# Computational notebook: nanobody mutations against the Alpha-L-rhamnosidase C-terminal domain-containing protein

The target is the Alpha-L-rhamnosidase C-terminal domain-containing protein, from Bacteria.

Target sequence: MVRRSHTYVLALNELWSGEFESEPYEVSWAGEALIFVRTLWSEGLETAQARVQISPDGVHWCDEGSIVELVPAPGMTFQRVDRFGGWLRLAGTLPAGASVKAIAYVVAKE

Starting nanobody, the first template: QVQLQESGGGLVQPGGSLRLSCAASGRISSDDAMSWFRQAPGKEREFVAVAFSDDDDTFYADSVQGRFTVSRDDAKNTVYLQMNSLKPEDTAVYYCAILVSAKGRKGLAYWGQGTQVTVSS

Predicted structure:
């Protein structure tokens, strides 16, 4: 049986600095998700984290508990999540003087 | 230290099939995932498929779901990508990647050199 899957773009060539948040996506249909962050370019970055957040309504957010490490360019990191509902996004805070240009996406499946 | 070597790319007509292989040398944990990405000219590298250690533990991009099948042979440290019903938009360099994933560890990707797949009449 082929399980439904869909890829959502959380960030496309987006510059992150200071406090950041990705596009949110409604994923209540899915049971599992795989989140990728690819660092295309970075400055002043040694180690930072994007937090996986969930929401019942796409407006009010809490941390799911998982993180995706952000590594200096060039690099890609990922995280697998399976206890979520409603909406997903990434959020975080970069250290002063740090910035990244990122591509991030979620591969969700039933 | 892991080294990855892809093979099996080539030129194929629309509707055709190809089977890509990627052999890993060096130490691979059973917790690591073996995966495929692709990069078309002028586009960003995108996820295609991943196989985790359990037989049915796979993810696919929706653009290839139902047409591509990822599988792994852990005895040979090899991941395969069976590509059926190929379309011109599948034309890309296909990259093998090992995703280092263990509970409580960073998820990092290690890349192969890529193999060209061209779907054209």
């Amino acid at each position: 049986m082929v399980r439904r899957s869909h890829t959502y773009v959380l960030a496309l060539n987006e510059l992150w600095s200071g406090e950041f948040e990705s596009e949110p996506y409604e994923v209540s249909w899915a049971g599992e998700a795989l989140i990728f962050v690819r660092t295309l370019w970075s400055e002043g970055l040694e180690t930072a984290q994007a937090r996986v957040q969930i929401s019942p309504d796409g407006v009010h957010w809490c941390d799911e508990g998982s993180i995706v490490e952000l590594v200096p360019a060039p690099g890609m990191t990922f995280q697998r999540v399976d206890r979520f509902g409603g909406w997903l996004r990434l959020a975080g805070t970069l250290p002063a003087g740090a910035s990244v240009k990122a591509i991030a996406y979620v591969v969700a499946k039933e | 230290q892991v080294q990855l070597q892809e093979s099996g790319g080539g030129l194929v007509q629309p509707g055709g099939s190809l089977r890509l292989s990627c052999a890993a040398s060096g130490r691979i944990s059973s917790d690591d995932a073996m995966s495929w990405f692709r990069q078309a000219p002028g586009k960003e590298r995108e996820f295609v498929a991943v196989a985790f250690s359990d037989d049915d533990d796979t993810f696919y991009a929706d653009s290839v779901q139902g047409r591509f099948t990822v599988s792994r042979d852990d005895a040979k440290n090899t991941v395969y990508l069976q590509m059926n019903s190929l379309k011109p938009e599948d034309t890309a360099v296909y990259y093998c990647a090992i995703l280092v994933s263990a509970k409580g560890r960073k998820g990092l990707a290690y890349w192969g050199q890529g193999t060209q797949v061209t779907v054209s009449s």

All structures and outcomes here are computed, not measured: binding was predicted in silico from a model's own scoring of the interface. Residues are numbered sequentially along each chain, not by an antibody scheme.

## Lys106Gln

The first candidate carried Lys106Gln, in CDR3, and its predicted affinity increased. Lys106 had lain against the target's Glu69. Gln106 shifted to the target's Phe78, touching its side chain and forming a hydrogen bond between the two backbones. That added backbone pairing with the target strand may account for the gain. Gln106 joined the template.

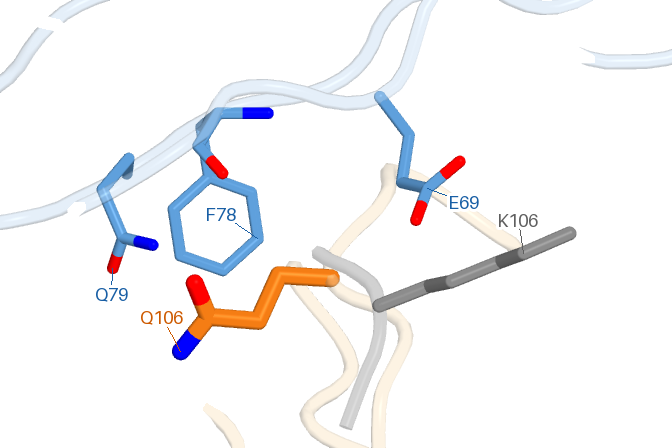
Close-up of Lys106Gln with the target's Glu69, Phe78 and Gln79; the old side chain is gray, the new one orange and the target's residues blue. Dashes in these pictures mark polar contacts in a single prediction; only those that persist from model to model count as bonds in the text.

## Phe52His

Phe52His, in CDR2, had a strongly negative predicted effect. In the template, Phe52 covered the target's Leu34 and Arg80. The model could not place the histidine candidate reliably, so there are no new contacts to compare. Histidine is smaller and more polar than phenylalanine, and probably a poorer partner for Leu34. The template kept Phe52.

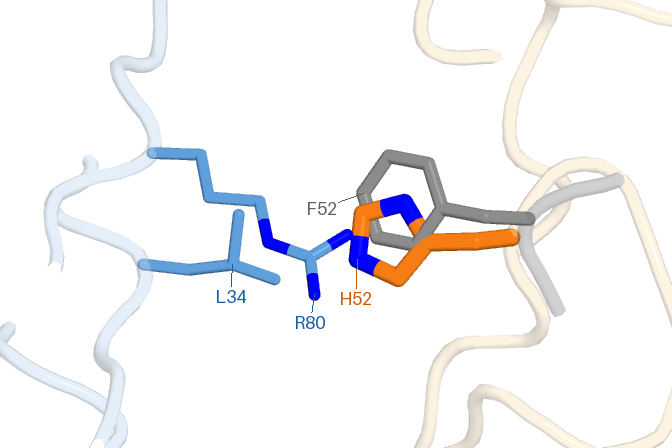
Close-up of Phe52His with the target's Leu34 and Arg80.

## Gln106Leu

Gln106Leu returned to the CDR3 position changed earlier, and predicted affinity decreased. The leucine gave up both the contact with the target's Phe78 and the backbone hydrogen bond there, and rested against Glu69 instead, where the original lysine had been. A greasy side chain gains little beside a charged acid, which may explain the drop. Gln106 stayed.

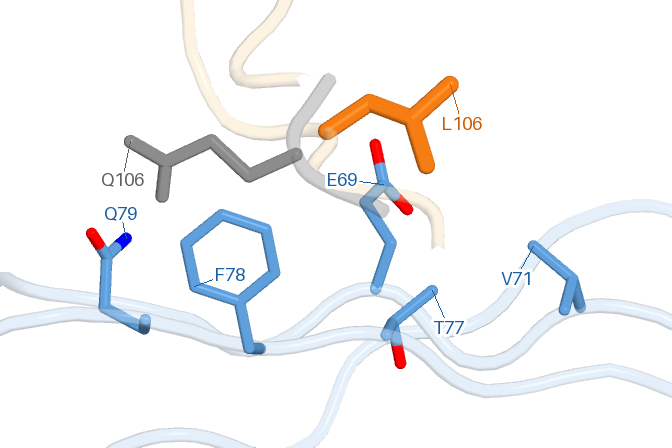
Close-up of Gln106Leu with the target's Glu69, Val71, Thr77, Phe78 and Gln79.

## Leu99Asn and Leu108Phe

This candidate combined two CDR3 mutations, Leu99Asn and Leu108Phe, and predicted affinity decreased sharply. Leu99 had touched the target's Phe36 and Phe78; Asn99 kept only Phe78. Leu108 had covered Phe36 and Met76 and shared a backbone hydrogen bond with Met76, whereas Phe108 merely grazed Met76 and Thr77. The binder's own Ala33 and Phe52 moved onto Phe78, without rescuing the prediction. Polar asparagine probably suits this hydrophobic patch poorly, but the pair cannot be separated. Neither mutation was kept.

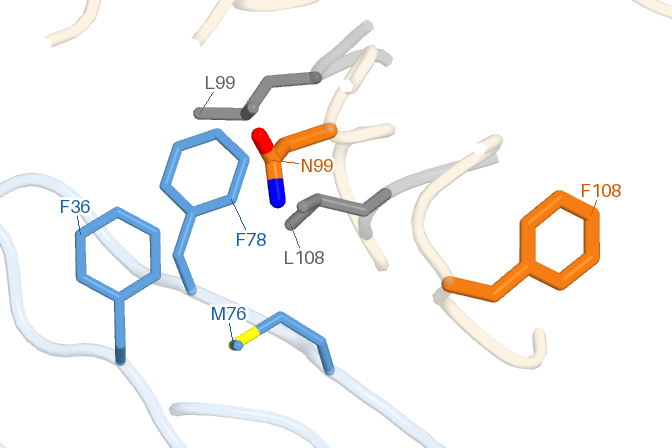
Close-up of Leu99Asn and Leu108Phe with the target's Phe36, Met76 and Phe78.

## Phe52Gln

With Phe52Gln, in CDR2, predicted affinity decreased. Gln52 still touched the target's Leu34 and made a hydrogen bond to Arg80. Nearby, the binder's Asp57 swapped its salt bridge with Arg80 for one with the target's Lys109. The new polar contacts evidently did not compensate; the likely cost is the broad aromatic surface that phenylalanine offered. Phe52 remained in the template.

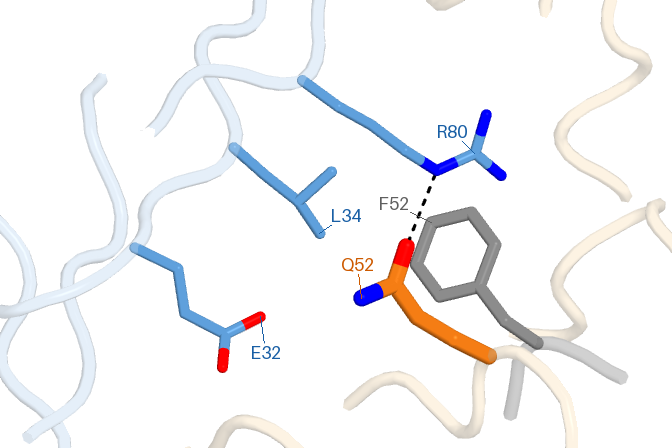
Close-up of Phe52Gln with the target's Glu32, Leu34 and Arg80.

## Ala109Leu

Ala109Leu, near the end of CDR3, had a positive predicted effect. In the template of that moment, Ala109 made no lasting contact with the target. Leu109 reached Phe36, Met76, Thr77 and Phe78, and its backbone formed a hydrogen bond with that of Met76. The binder's Arg105 also gained hydrogen bonds to the backbone of the target's Arg80. A larger hydrophobic side chain filling a hydrophobic patch is the simplest explanation. Leu109 was carried forward.

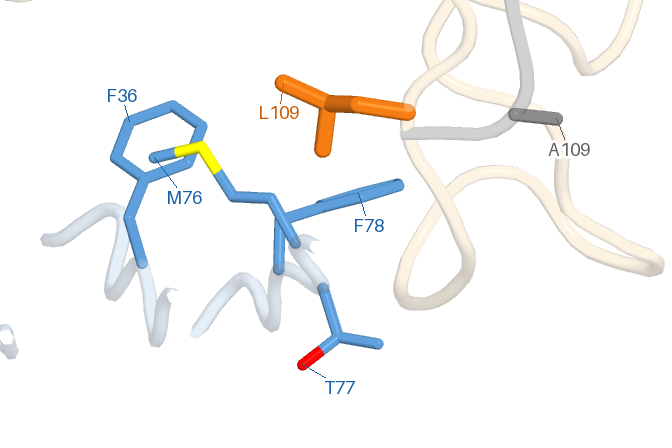
Close-up of Ala109Leu with the target's Phe36, Met76, Thr77 and Phe78, the old binder laid onto the new pose.

## Ser101Met and Leu108Arg

Two CDR3 mutations, Ser101Met and Leu108Arg, were made together, and predicted affinity increased. Ser101 had only brushed the target's Phe78; Met101 lay firmly against it. Leu108 had touched Val71 and Thr77, while Arg108 kept only Val71, a loop residue. The backbone of the binder's Gly104 gained a hydrogen bond to Gln79. Methionine's added hydrophobic contact may have helped, but the two contributions cannot be told apart. Both mutations entered the template.

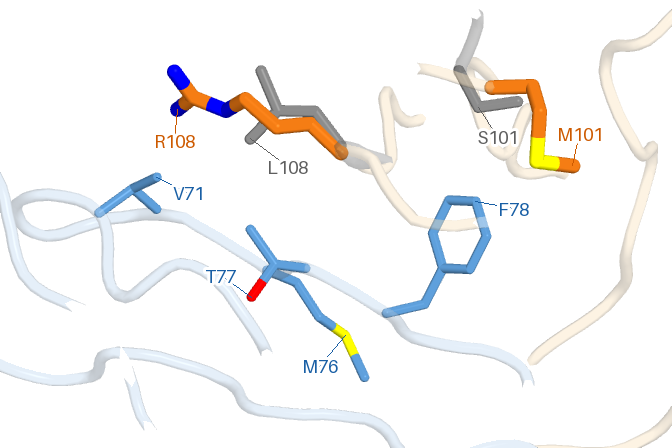
Close-up of Ser101Met and Leu108Arg with the target's Val71, Met76, Thr77 and Phe78.

## Arg105Lys and Gly107Arg

Arg105Lys and Gly107Arg, again both in CDR3, together gave a large decrease in predicted affinity. Arg105 had formed a salt bridge with the target's Asp82 and backbone hydrogen bonds with Gln79 and Arg80, despite sitting near the like-charged Arg80. Lys105 lost all of this and only skimmed Glu69. Arg107 kept the glycine's backbone hydrogen bond with Phe78 and added side-chain contact. The lost Asp82 salt bridge is a plausible cause, though the bulk at 107 may share the blame. The template did not change.

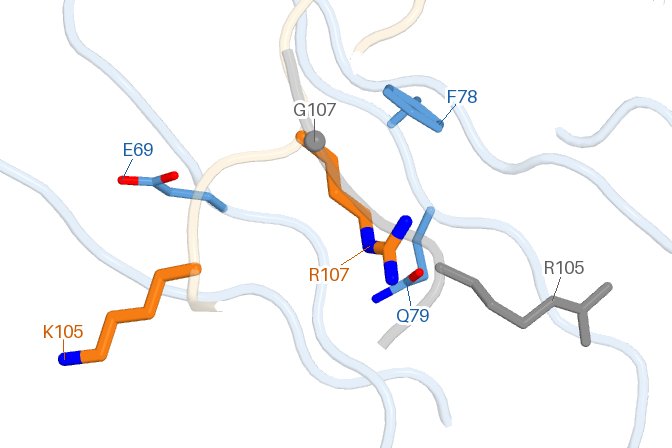
Close-up of Arg105Lys and Gly107Arg with the target's Glu69, Phe78 and Gln79, the old binder laid onto the new pose.

## Leu99Ile and Leu109Ala

Leu99Ile was paired with Leu109Ala, and the predicted effect was strongly negative. Ile99 kept contact with the target's Phe36 and Phe78. Ala109 gave up nearly everything Leu109 had held, leaving a faint touch on Met76. The smaller alanine is the likelier culprit, in line with the earlier gain from the reverse change, but this candidate alone does not prove it. Both leucines stayed.

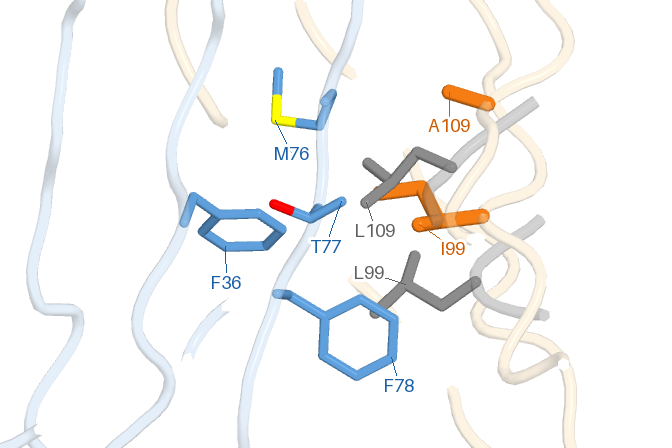
Close-up of Leu99Ile and Leu109Ala with the target's Phe36, Met76, Thr77 and Phe78.

## Arg108His

Arg108His, in CDR3, lowered the predicted affinity. On paper the contacts looked richer: His108 stayed against the target's Val71, added Thr77 and made a hydrogen bond to Glu69. The contacts therefore do not explain the decrease. Arg108 was retained.

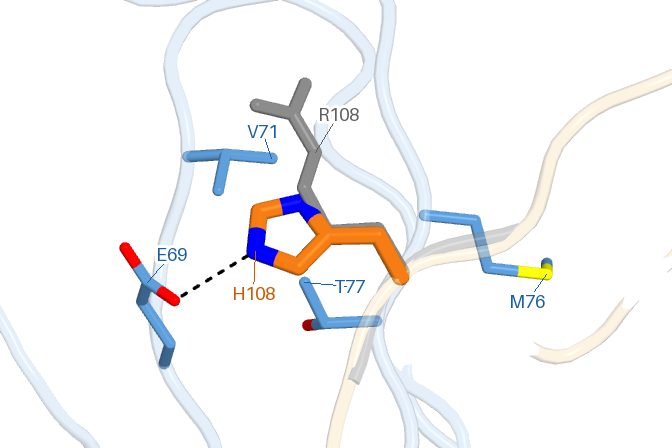
Close-up of Arg108His with the target's Glu69, Val71, Met76 and Thr77.

## Phe59Val

For Phe59Val, in CDR2, predicted affinity fell by a large margin. Phe59 had spread across the target's Glu32, Ala33, Leu34, Arg80, Val107 and Lys109. Val59 only grazed Val107 and Lys109. Elsewhere, the binder's Gln65 let go of Val2 and Arg3, and its Leu99 lost Phe36. Valine is probably too small to cover this surface. The template held on to Phe59.

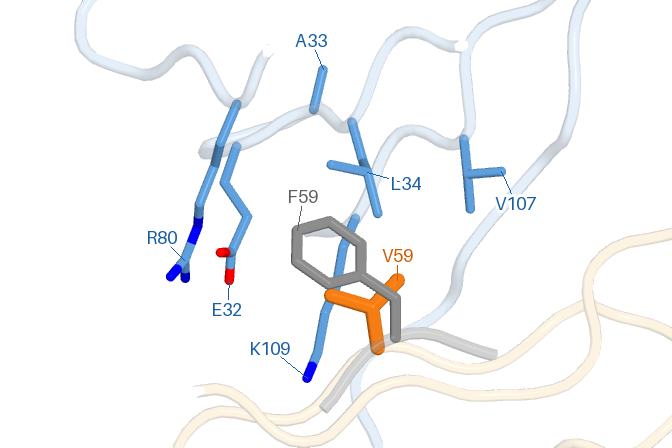
Close-up of Phe59Val with the target's Glu32, Ala33, Leu34, Arg80, Val107 and Lys109.

## Arg105Glu

Arg105Glu reversed the charge at this CDR3 position, and predicted affinity decreased. Glu105 made no lasting contact with the target, so the salt bridge with Asp82 and the hydrogen bonds with Gln79 and Arg80 were gone. The binder's Arg108 formed a new salt bridge with Glu69, which was not enough to compensate. A negative side chain would be expected to repel Asp82. Arg105 stayed in place.

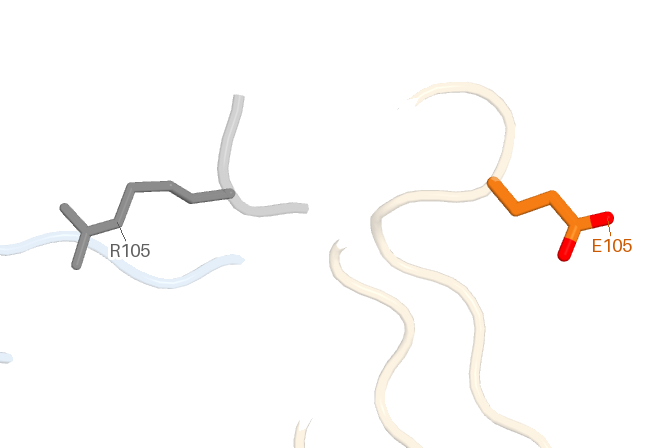
Close-up of Arg105Glu, the old binder laid onto the new pose, with no target residue close enough to be drawn.

## Gly104Ile

Gly104Ile, in CDR3, had a negative predicted effect. Gly104 had offered a backbone hydrogen bond to the target's Gln79; Ile104 lost it and found no lasting contact of its own. Arg108 again paired with Glu69. The bulkier side chain may have disturbed the loop's fit. The template kept its glycine.

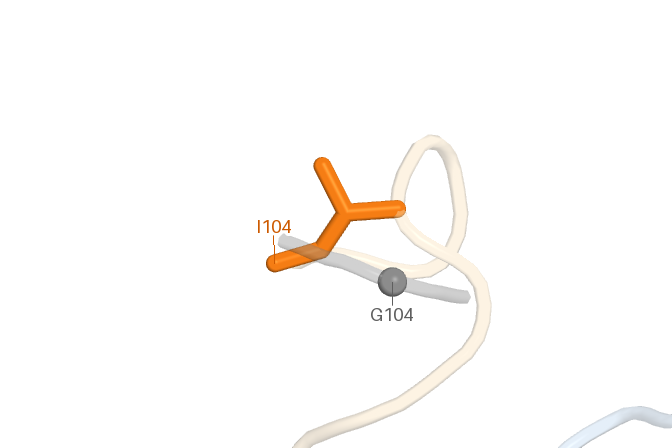
Close-up of Gly104Ile, with no target residue close enough to be drawn.

## Leu99Tyr and Gly107Arg

Leu99Tyr and Gly107Arg were tested together in CDR3, and predicted affinity decreased sharply. Leu99 had rested against the target's Phe36 and Phe78, and Gly107 had shared a backbone hydrogen bond with Phe78. No trustworthy placement emerged for the candidate, so its contacts cannot be read. Two much larger side chains may simply have crowded the loop. Neither was adopted.

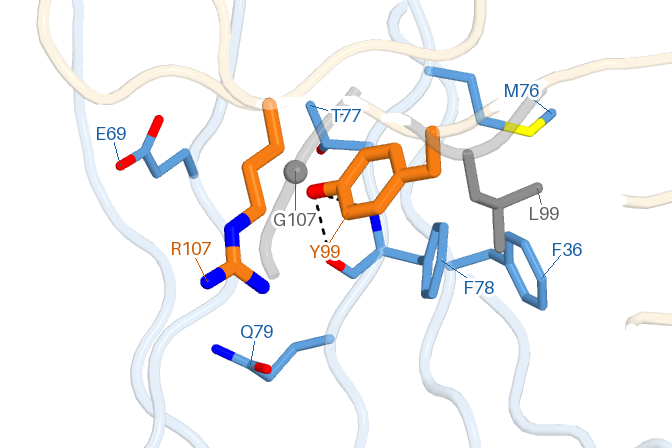
Close-up of Leu99Tyr and Gly107Arg with the target's Phe36, Glu69, Met76, Thr77, Phe78 and Gln79.

## Phe59Leu

With Phe59Leu in CDR2, predicted affinity decreased, though less severely than with valine. Leu59 held on to the target's Leu34, Val107 and Lys109 but lost Glu32, Ala33 and Arg80. Leucine is hydrophobic yet lacks the flat aromatic ring, which probably explains the partial coverage. Phe59 was kept.

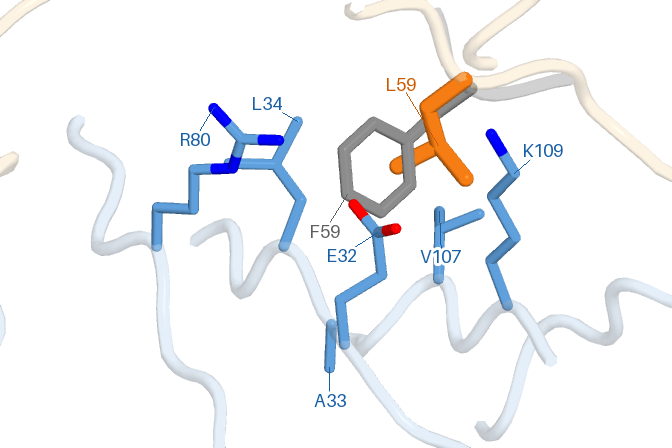
Close-up of Phe59Leu with the target's Glu32, Ala33, Leu34, Arg80, Val107 and Lys109.

## Leu99Pro and Leu109Val

Leu99Pro and Leu109Val altered both CDR3 leucines at once, with a strongly negative predicted effect. In the template these residues shared the target's Phe36 and Phe78, and Leu109 also covered Met76 and Thr77. The model gave no dependable position for the candidate. Rigid proline may have upset the loop, but the pair leaves this unresolved. The template retained both leucines.

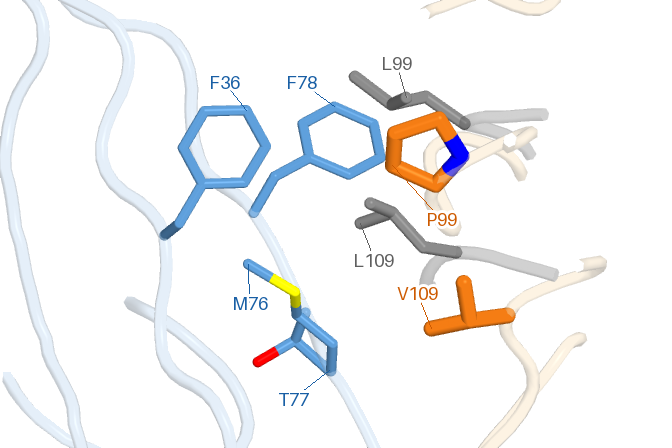
Close-up of Leu99Pro and Leu109Val with the target's Phe36, Met76, Thr77 and Phe78, the variant laid onto the earlier design's pose.

## Phe59Gly

Phe59Gly stripped the side chain from this CDR2 position, and the predicted loss of affinity was large. The candidate could not be placed with confidence, so no replacement contacts can be described. Glycine has nothing with which to cover the target surface that Phe59 occupied, a likely reason for the result. Phe59 stayed.

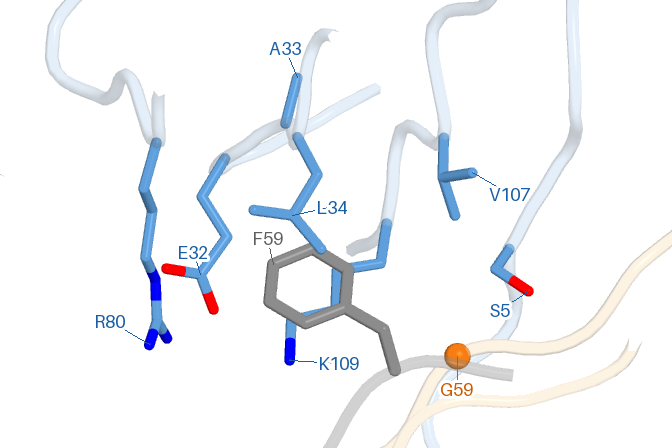
Close-up of Phe59Gly with the target's Ser5, Glu32, Ala33, Leu34, Arg80, Val107 and Lys109.

## Asp57Ser and Gly104Leu

Asp57Ser, in CDR2, was combined with Gly104Leu, in CDR3, and predicted affinity decreased. Ser57 replaced the aspartate's salt bridge with the target's Arg80 by a hydrogen bond, while the binder's Asp55 took up a salt bridge with Arg80. Leu104 lost the glycine's backbone hydrogen bond to Gln79 and made no lasting contact. Gly104Ile had already done poorly alone, so position 104 may account for much of this; the share of Asp57Ser is unknown. The template was unchanged.

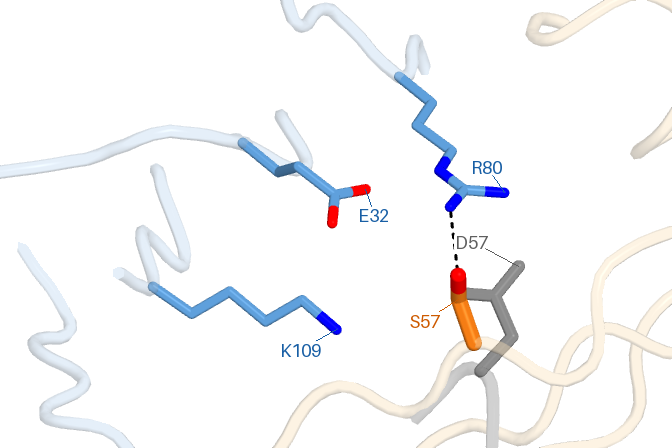
Close-up of Asp57Ser with the target's Glu32, Arg80 and Lys109.

## The final design

The best design overall carried Lys106Gln, Ala109Leu, Ser101Met and Leu108Arg, and its predicted affinity was far higher than that of the starting nanobody.

Final sequence: QVQLQESGGGLVQPGGSLRLSCAASGRISSDDAMSWFRQAPGKEREFVAVAFSDDDDTFYADSVQGRFTVSRDDAKNTVYLQMNSLKPEDTAVYYCAILVMAKGRQGRLYWGQGTQVTVSS

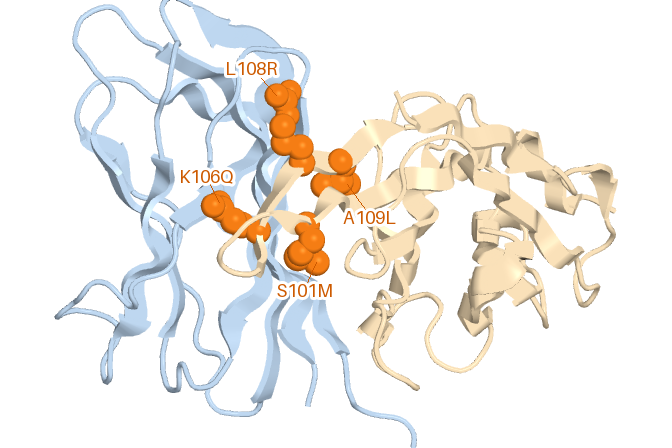
The whole final complex, with the target in pale blue, the binder in pale orange and the side chains that differ from the start as orange spheres.

## What this target wants from a binder

The predictions favor a binder that covers the target's hydrophobic patch of Phe36, Met76 and Phe78 with well-sized hydrophobic side chains. Leucine at 109 is the best supported; leucine at 99 also looks valuable, but its replacements were always tested alongside other mutations. Methionine at 101 came in with Arg108, so its own share is unknown.

In CDR2, the predictions favor phenylalanine at 59, where smaller side chains all did worse, and at 52, where polar replacements failed despite a new hydrogen bond in one case.

In CDR3, arginine at 105 appears to suit Asp82, and charge reversal there is best avoided. Glycine at 104 is preferred to bulky residues, and glutamine at 106 to lysine or leucine. Arginine at 108 outperformed histidine, for reasons the contacts do not show. Larger residues at 107 look risky, though none was tested alone.

Framework contacts, such as Glu44 with the target's Arg38 and Phe47 with its Phe36, Tyr105 and Val107, were never varied, so their importance remains open.